# Designing a nanobody against a HEAT repeat protein

The target is a HEAT repeat domain-containing protein from the Pseudomonas syringae group, possibly a single domain of it.

Target sequence: MSDPNGENFLLVIATDPNSSEARKIAAIKGLGELGSQEALDALLELGAQAGDDPATLAAIEAVGRASRSPEKA

The binder is a nanobody (VHH) of 120 residues.

Starting sequence: QVQLQESGGGLVQAGGSLRLSCAASGSNFYIRSADWDRQAPGKQRELVATIASFGSTNYADSVKGRFTISRDNAKNTVYLQMNSLKPEDTAVYYCNALIALPYEGSRNYWGQGTQVTVSS

In silico complex, binder last:
């Protein structure tokens, strides 16, 4: 049994159509704080979706945080 | 449970093109990376192309410039565009994906393969 992976958890919740909007937004915020390259790529794809749902808008906002993290930490 | 299904194989004349698809179905997963492998009769399985979660790609020398791997994460699908096909490209093509699972880490999953036959 492998250990849980925090990045895996956030990626799965953020992208799973069965996740509630609130869970998607929480995971998206977490990906923004994590700031790994994989987190940034996922946020860019989520934010590029059509429409203005709260999760899409959260992903767009989180791109900014994810883009700063490795450079500023 | 996650399942991978290849499609798009078939018979094509040398110089032709095919596009293979590998669709991942199921719930509660994320594709981190994916590979296309191939196996010709009597030969060992060969890595053809890889795509990482960041979109970086890598190719076997024998297919560089002719094959392109890509992914559509909204559809959970990985593609292999094969141009300028040669008889030596004849093989069963398999997709393999490293799948992130929320409570179990990441695991590799394999498709069943799709036959590509290139006639001269």
């Amino acid at each position: 049994m492998s250990d849980p992976n925090g990045e895996n958890f956030l990626l799965v919740i953020a992208t799973d159509p069965n996740s509630s909007e609130a869970r998607k937004i929480a995971a998206i915020k977490g990906l923004g704080e994590l700031g790994s390259q994989e987190a940034l790529d996922a946020l860019l794809e989520l934010g590029a979706q059509a429409g203005d749902d709260p999760a899409t808008l959260a992903a767009i906002e989180a791109v900014g945080r994810a883009s700063r993290s490795p450079e500023k930490a | 449970q996650v399942q991978l299904q290849e499609s798009g194989g078939g018979l094509v004349q040398a110089g032709g093109s095919l596009r293979l698809s590998c669709a991942a179905s199921g719930s509660n997963f994320y594709i981190r990376s994916a590979d296309w492998d191939r196996q010709a009769p009597g030969k060992q399985r060969e890595l053809v192309a890889t795509i990482a979660s960041f979109g970086s790609t890598n190719y076997a020398d024998s297919v560089k410039g002719r094959f392109t791997i890509s992914r559509d994460n909204a559809k959970n699908t990985v593609y292999l565009q094969m141009n300028s096909l040669k008889p030596e490209d004849t093989a069963v093509y398999y997709c393999n994906a490293l799948i992130a699972l929320p409570y179990e880490g990441s695991r590799n999953y394999w498709g069943q393969g799709t036959q590509v036959t290139v006639s001269s």

Numbering is sequential along each chain rather than by an antibody scheme. All structures and changes in binding described here are computational predictions, not experimental observations.

The site on the target spans two helical stretches and neighbouring loops. The stretch from E7 to T15 presents the polar N8 beside hydrophobic F9, L11, V12 and I13. The stretch from Q37 to A48 mixes acidic E38, D41 and E45 with nonpolar A42, L44 and A48.

At the start, the binder's CDR3 lies against target N8, F9 and V12, CDR2 meets the acidic stretch, and CDR1 reaches both helices. Each design is compared with the reference, the highest-ranking sequence up to that point, which is initially the starting nanobody.

## 1. A100R

A100R, in CDR3, is predicted to be damaging. The original alanine rests against target N8, whereas the arginine variant cannot be placed reliably on the target. Binder R32, G105 and S106 also converge on N8, so there may be little room for a long, charged side chain. The reference is unchanged.

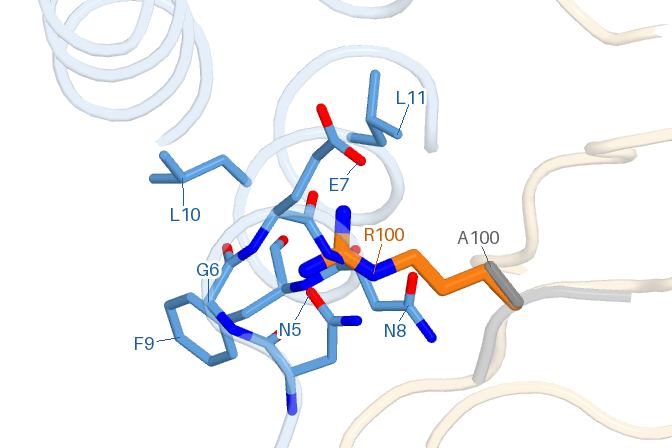
A100R, laid onto the earlier design's pose near target E7, N8 and L11, with the old side chain gray, the new one orange and target residues blue. Each close-up shows one of several predicted models, with close polar atoms joined by dashes; the text follows the consensus of the predictions, so the two can differ.

## 2. F54Y + A100R

F54Y + A100R also ranks lower than the start and is dropped. In the reference, binder F54 in CDR2 lies across target Q37, E38 and D41, and A100 meets target N8. The variant's binding geometry is uncertain. Since A100R is unfavorable alone, the result says little about the tyrosine.

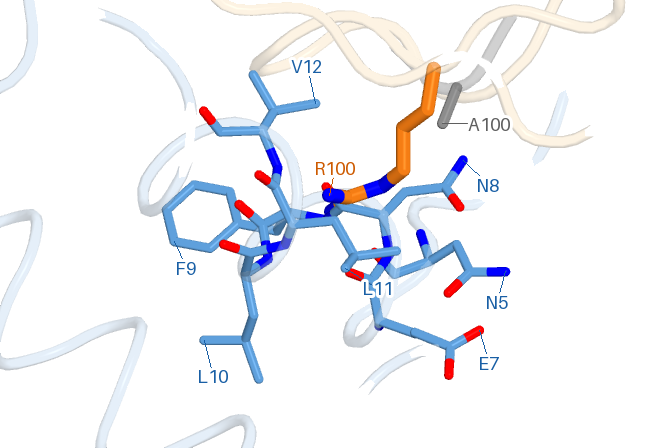
A100R, laid onto the earlier design's pose, with target N5, E7, N8 and L11.

## 3. S53M

The predicted effect of S53M is negative. This CDR2 serine sits against target E38 and hydrogen-bonds to it, while the methionine variant has no dependable placement. Methionine removes the hydroxyl and adds nonpolar bulk beside a carboxylate, and either could be responsible. The start remains the reference.

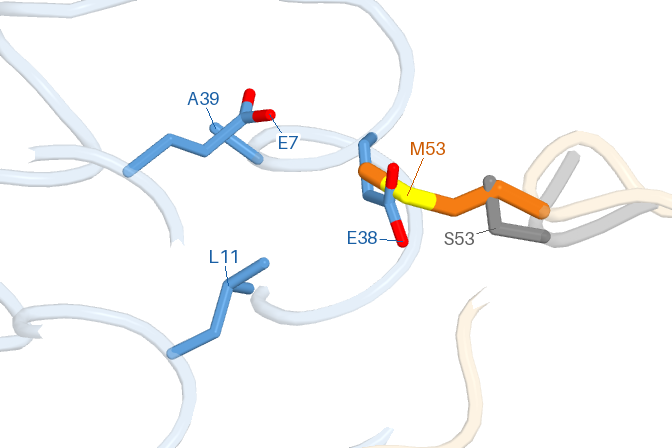
S53M, laid onto the earlier design's pose, near target E7, L11 and E38.

## 4. S53G + F54Y + P102I

S53G + F54Y + P102I is predicted to bind better. Binder G53 gives up the hydrogen bond to target E38 and only grazes D41. The ring at binder position 54 moves along the helix, from target Q37, E38 and D41 to L44 and E45. In CDR3, I102 keeps proline's contacts with target F9 and V12 and extends to I13, while the backbone of binder E104 gains a hydrogen bond to target N8.

Fuller coverage of hydrophobic surface is a plausible explanation, though no single substitution can take the credit. Evidently the serine's hydrogen bond is dispensable in this combination. All three substitutions enter the reference.

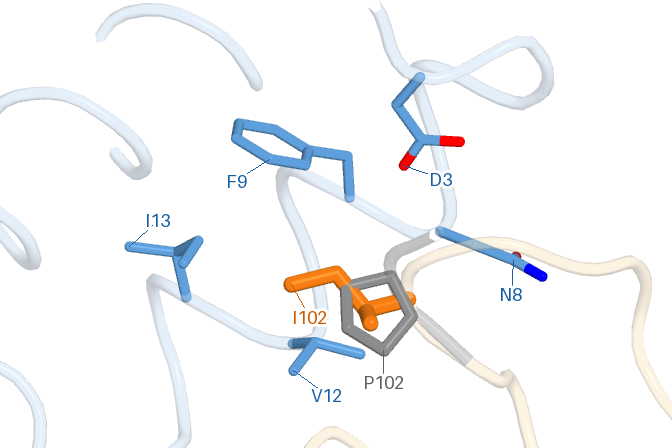
P102I beside target F9, V12 and I13.

## 5. I102V + Y103L

I102V + Y103L is expected to hurt. In the reference, binder I102 covers target F9, V12 and I13, and Y103 also leans on F9. Valine is shorter and leucine lacks the aromatic ring, so the pair may cover this patch less well. The model finds no convincing complex, and neither substitution is kept.

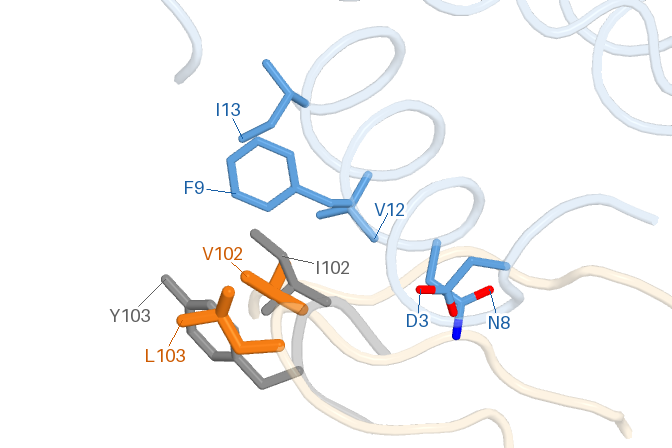
I102V + Y103L with target F9, V12 and I13.

## 6. Y54S + A100S + S106G

Y54S + A100S + S106G ranks far lower and is discarded. It removes the binder's ring from target L44 and E45, makes the alanine beside target N8 polar, and deletes the CDR3 hydroxyl at 106, a residue that hydrogen-bonds to N8. With both helices affected and the variant's position unresolved, the loss cannot be apportioned.

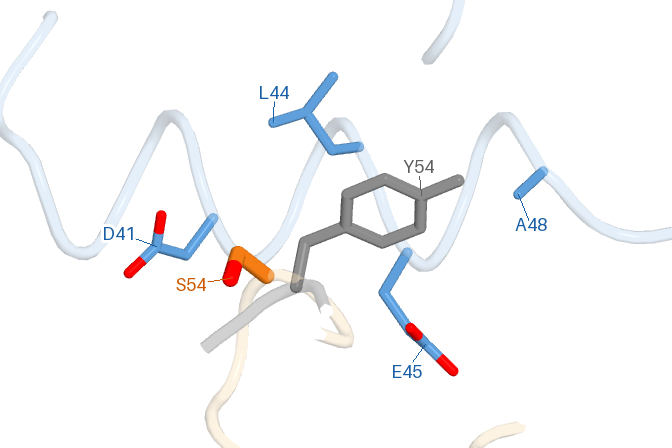
Y54S near target D41, L44, E45 and A48.

## 7. L101A + I102F + G105L

L101A + I102F + G105L is predicted to be strongly damaging. In the reference, the backbone of binder L101 hydrogen-bonds to target N8, I102 occupies the hydrophobic patch, and G105 brushes target N5 and N8. The variant yields no trustworthy arrangement. Added bulk at 102 and 105, or the loss of glycine's flexibility, may distort CDR3. The reference stands.

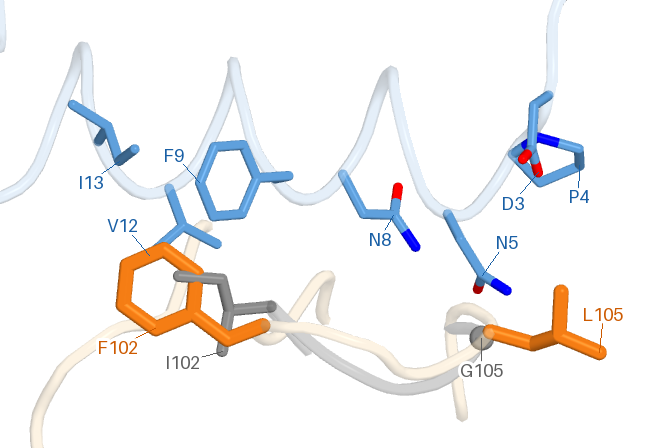
I102F + G105L among target N5, N8, F9, V12 and I13.

## 8. A100R

A100R, now made alone on the reference from design 4, is predicted to bind much worse. Again the alanine's contact with target N8 gives way to an uncertain complex. The same direction in two backgrounds supports a local cause, probably crowding, that the nearby acids do not offset. Alanine stays.

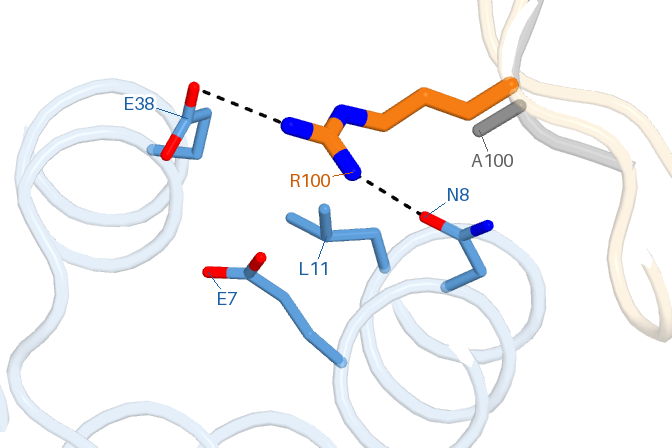
A100R with target E7, N8, L11 and E38.

## 9. Y30I + I102S

For Y30I + I102S, the predicted effect is strongly negative. Binder Y30, in CDR1, lies against target L11 and T15, while I102 covers F9, V12 and I13 on the same helix. The variant has no reliable placement. Losing a ring at one position and turning the other small and polar probably leaves nonpolar surface uncovered. Both substitutions are rejected.

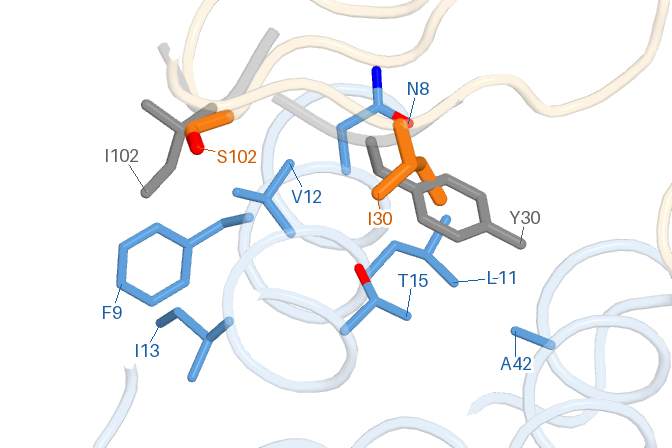
Y30I + I102S near target F9, L11, V12, I13 and T15.

## 10. Y30R + G53A + S106F

Y30R + G53A + S106F is expected to hurt greatly. It puts a charge where binder Y30 meets target L11 and T15, adds a methyl group where G53 skims target D41, and replaces the serine bonded to target N8 with a bulky ring. Any of these could explain why the model cannot settle on a complex. The reference is retained.

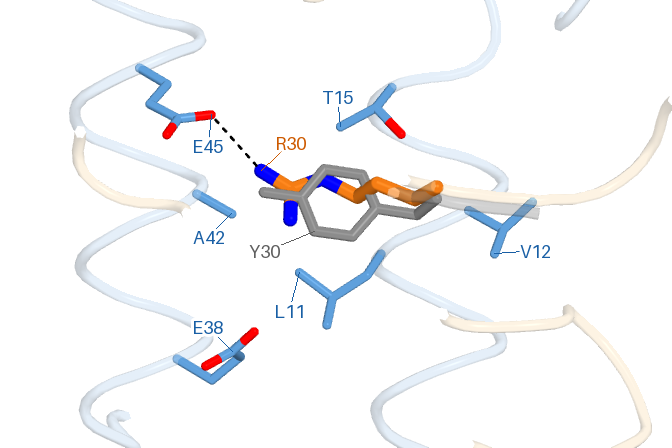
Y30R with target L11, V12, T15 and E38.

## 11. S56R

S56R is predicted to be advantageous. The CDR2 serine has no lasting contact with the target, but arginine lies against target D41 and forms a salt bridge with it. Its length and positive charge suit an acid that serine does not reach, and it sacrifices no steady interaction. Because the substitution is made alone, the gain can be assigned to it. R56 joins the reference.

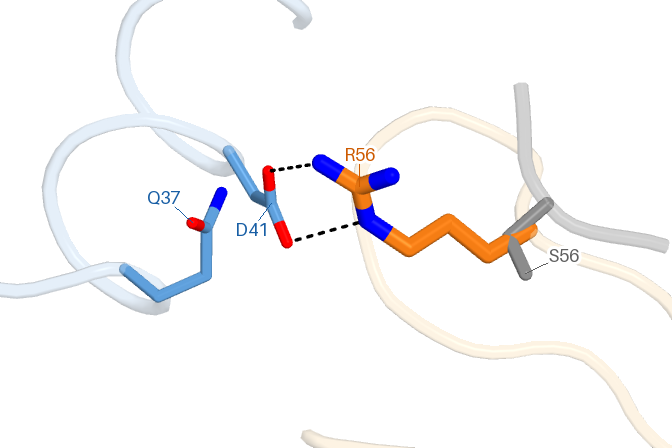
S56R beside target Q37 and D41.

## 12. F29I + E104S

F29I + E104S ranks higher and becomes the reference. The direct contacts hardly explain why: binder position 29, in CDR1, still only grazes target V12, and position 104, in CDR3, keeps its backbone hydrogen bond to target N8.

Elsewhere, binder Y54 gains contact with target A48, and framework R71 forms a salt bridge with target E45 as the hydrogen bond from binder N73 to that residue disappears. Removing a negative charge near target D3 may also help, but the two substitutions are not tested separately.

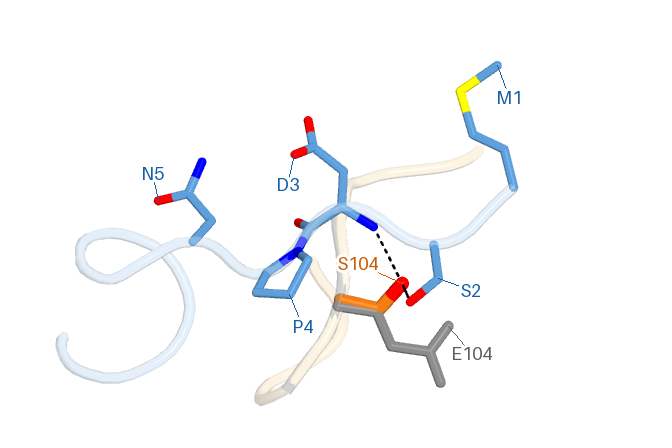
E104S near target S2, D3, P4 and N5.

## 13. A100R + L101P + Y103F

A100R + L101P + Y103F is predicted to bind far worse and is set aside. In the reference, binder A100 and the L101 backbone meet target N8, and Y103 rests on target F9. The variant's geometry is undetermined. Arginine at 100 is already a known liability in these predictions, and proline has no backbone NH to donate, so the milder Y103F cannot be judged.

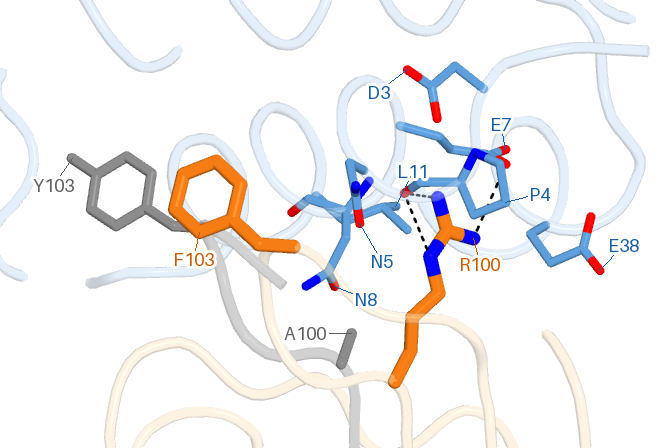
A100R + Y103F with target D3, N5, E7 and N8.

## 14. Y54R + S104R + G105D

Y54R + S104R + G105D ranks lower. Binder Y54 spans target D41, L44, E45 and A48, whereas R54 makes only a glancing contact with E45. R104 preserves the backbone hydrogen bond to target N8, and D105 lightly touches target N5 and N8.

The lost ring contacts are the most visible change, suggesting that this partly nonpolar surface suits an aromatic group better than a positive charge. The CDR3 substitutions may also contribute. None is carried forward.

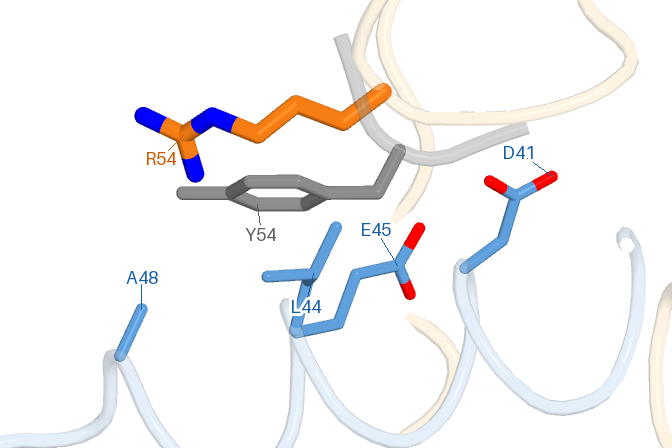
Y54R with target D41, L44, E45 and A48.

## 15. R32K + A52K + Y54F

R32K + A52K + Y54F is expected to help. In CDR1, K32 keeps the salt bridge to target E7 and still lies against E38, but loses arginine's salt bridge to E38 and hydrogen bond to N8. In CDR2, K52 only skims target D41, as alanine does. F54 retains tyrosine's contacts with target D41, L44, E45 and A48, so the hydroxyl appears unnecessary. Binder L101 loses its backbone hydrogen bond to target N8.

These contacts do not account for the gain, although extra positive charge near the acidic helix might. All three substitutions pass into the reference.

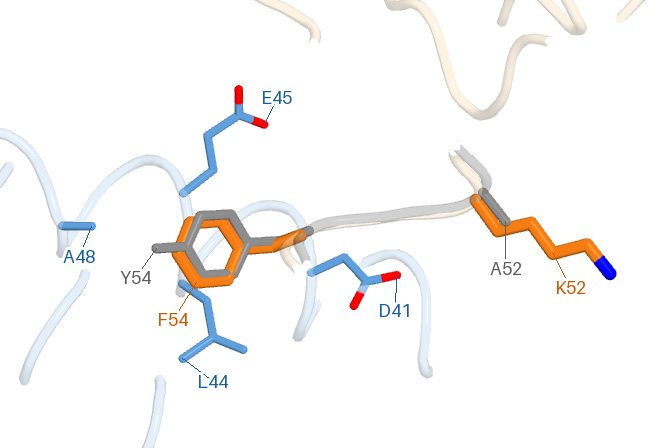
A52K + Y54F near target D41, L44, E45 and A48.

## 16. Y30V

The predicted effect of Y30V is large and negative. Tyrosine touches target L11, V12, T15 and A42, reaching both helices, while valine retains the first three and loses A42. Binder R56 also loses contact with target Q37, and G105 loses a backbone hydrogen bond to N8, although binder N73 regains its bond to target E45.

This isolated substitution suggests that hydrophobicity alone is insufficient and that the ring's reach matters, consistent with the designs containing Y30I and Y30R. Tyrosine stays.

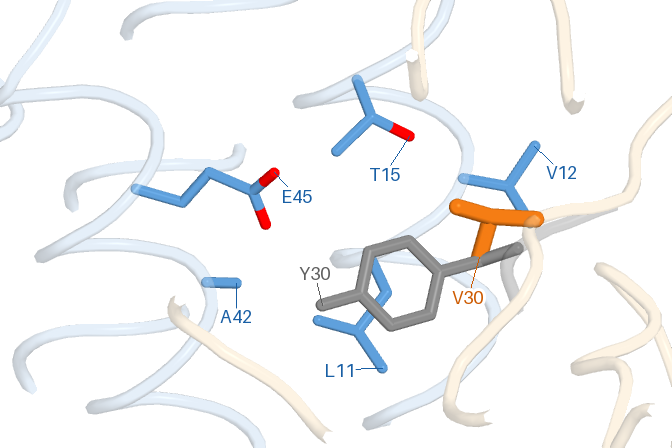
Y30V with target L11, V12, T15 and A42.

## 17. G53L + A100L + I102L

G53L + A100L + I102L is predicted to be very damaging. Leucine enlarges two small binder residues, G53 near target D41 and A100 against target N8, and changes the branching of I102 over target F9 and V12. No credible complex emerges. Crowding would fit the earlier results at 53 and 100, but remains an inference. The reference is unchanged.

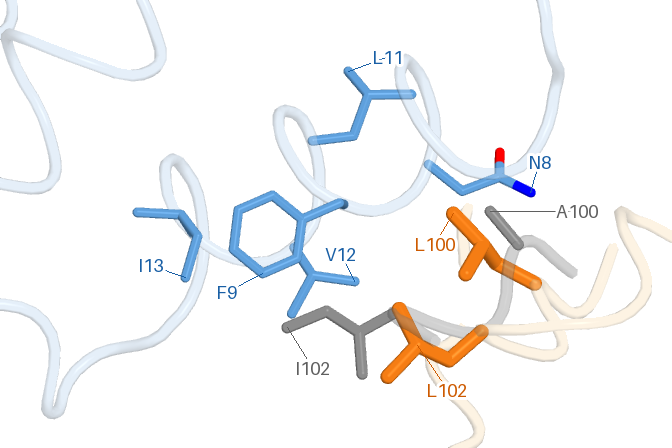
A100L + I102L near target N8, F9, L11 and V12.

## The final design

Design 15 is the best overall, with a confidently modelled interface and far better predicted binding than the start. It carries F29I + R32K + A52K + S53G + S56R + P102I + E104S, with position 54 back at its original phenylalanine.

Final sequence: QVQLQESGGGLVQAGGSLRLSCAASGSNIYIKSADWDRQAPGKQRELVATIKGFGRTNYADSVKGRFTISRDNAKNTVYLQMNSLKPEDTAVYYCNALIALIYSGSRNYWGQGTQVTVSS

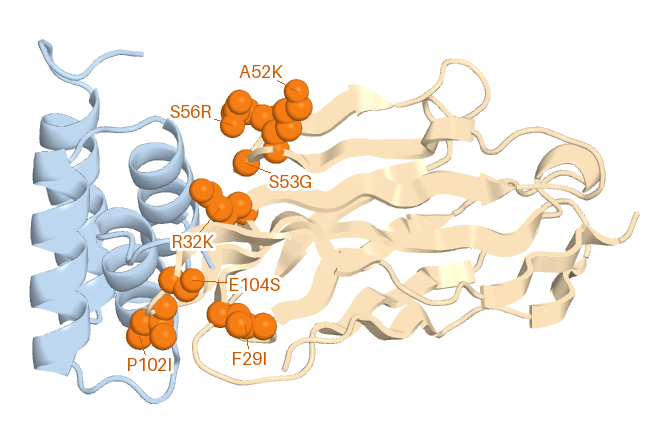
The final complex, with the target pale blue, the binder pale orange and side chains that differ from the start shown as orange spheres.

## What this target wants from a binder

The predictions favor nonpolar coverage of both helices. Binder Y30 reaches target L11, V12, T15 and A42, and an aromatic ring at 54 spans target D41, L44, E45 and A48. I102 and Y103 cover target F9, with I102 also meeting V12, although their individual contributions are not isolated.

They also favor positive side chains that reach particular acids. Binder R56 with target D41 has the most direct support, accompanied by binder K32 with target E7 and binder R71 with target E45.

Around target N8, the favored CDR3 residues are small: A100 for close contact, and S104, G105 and S106 for hydrogen bonds. S104 and G105 also bond to the backbone of target S2 and D3, respectively. In CDR2, the favored design has glycine at 53.

The clearest substitutions to avoid are A100R, S53M and Y30V, each predicted to hurt on its own. Combinations that remove the ring at 54, replace I102 or enlarge G105 or S106 also rank lower. Even on this acidic target, the predictions favor added positive charge only where it seems to have room and leaves the nonpolar contacts intact.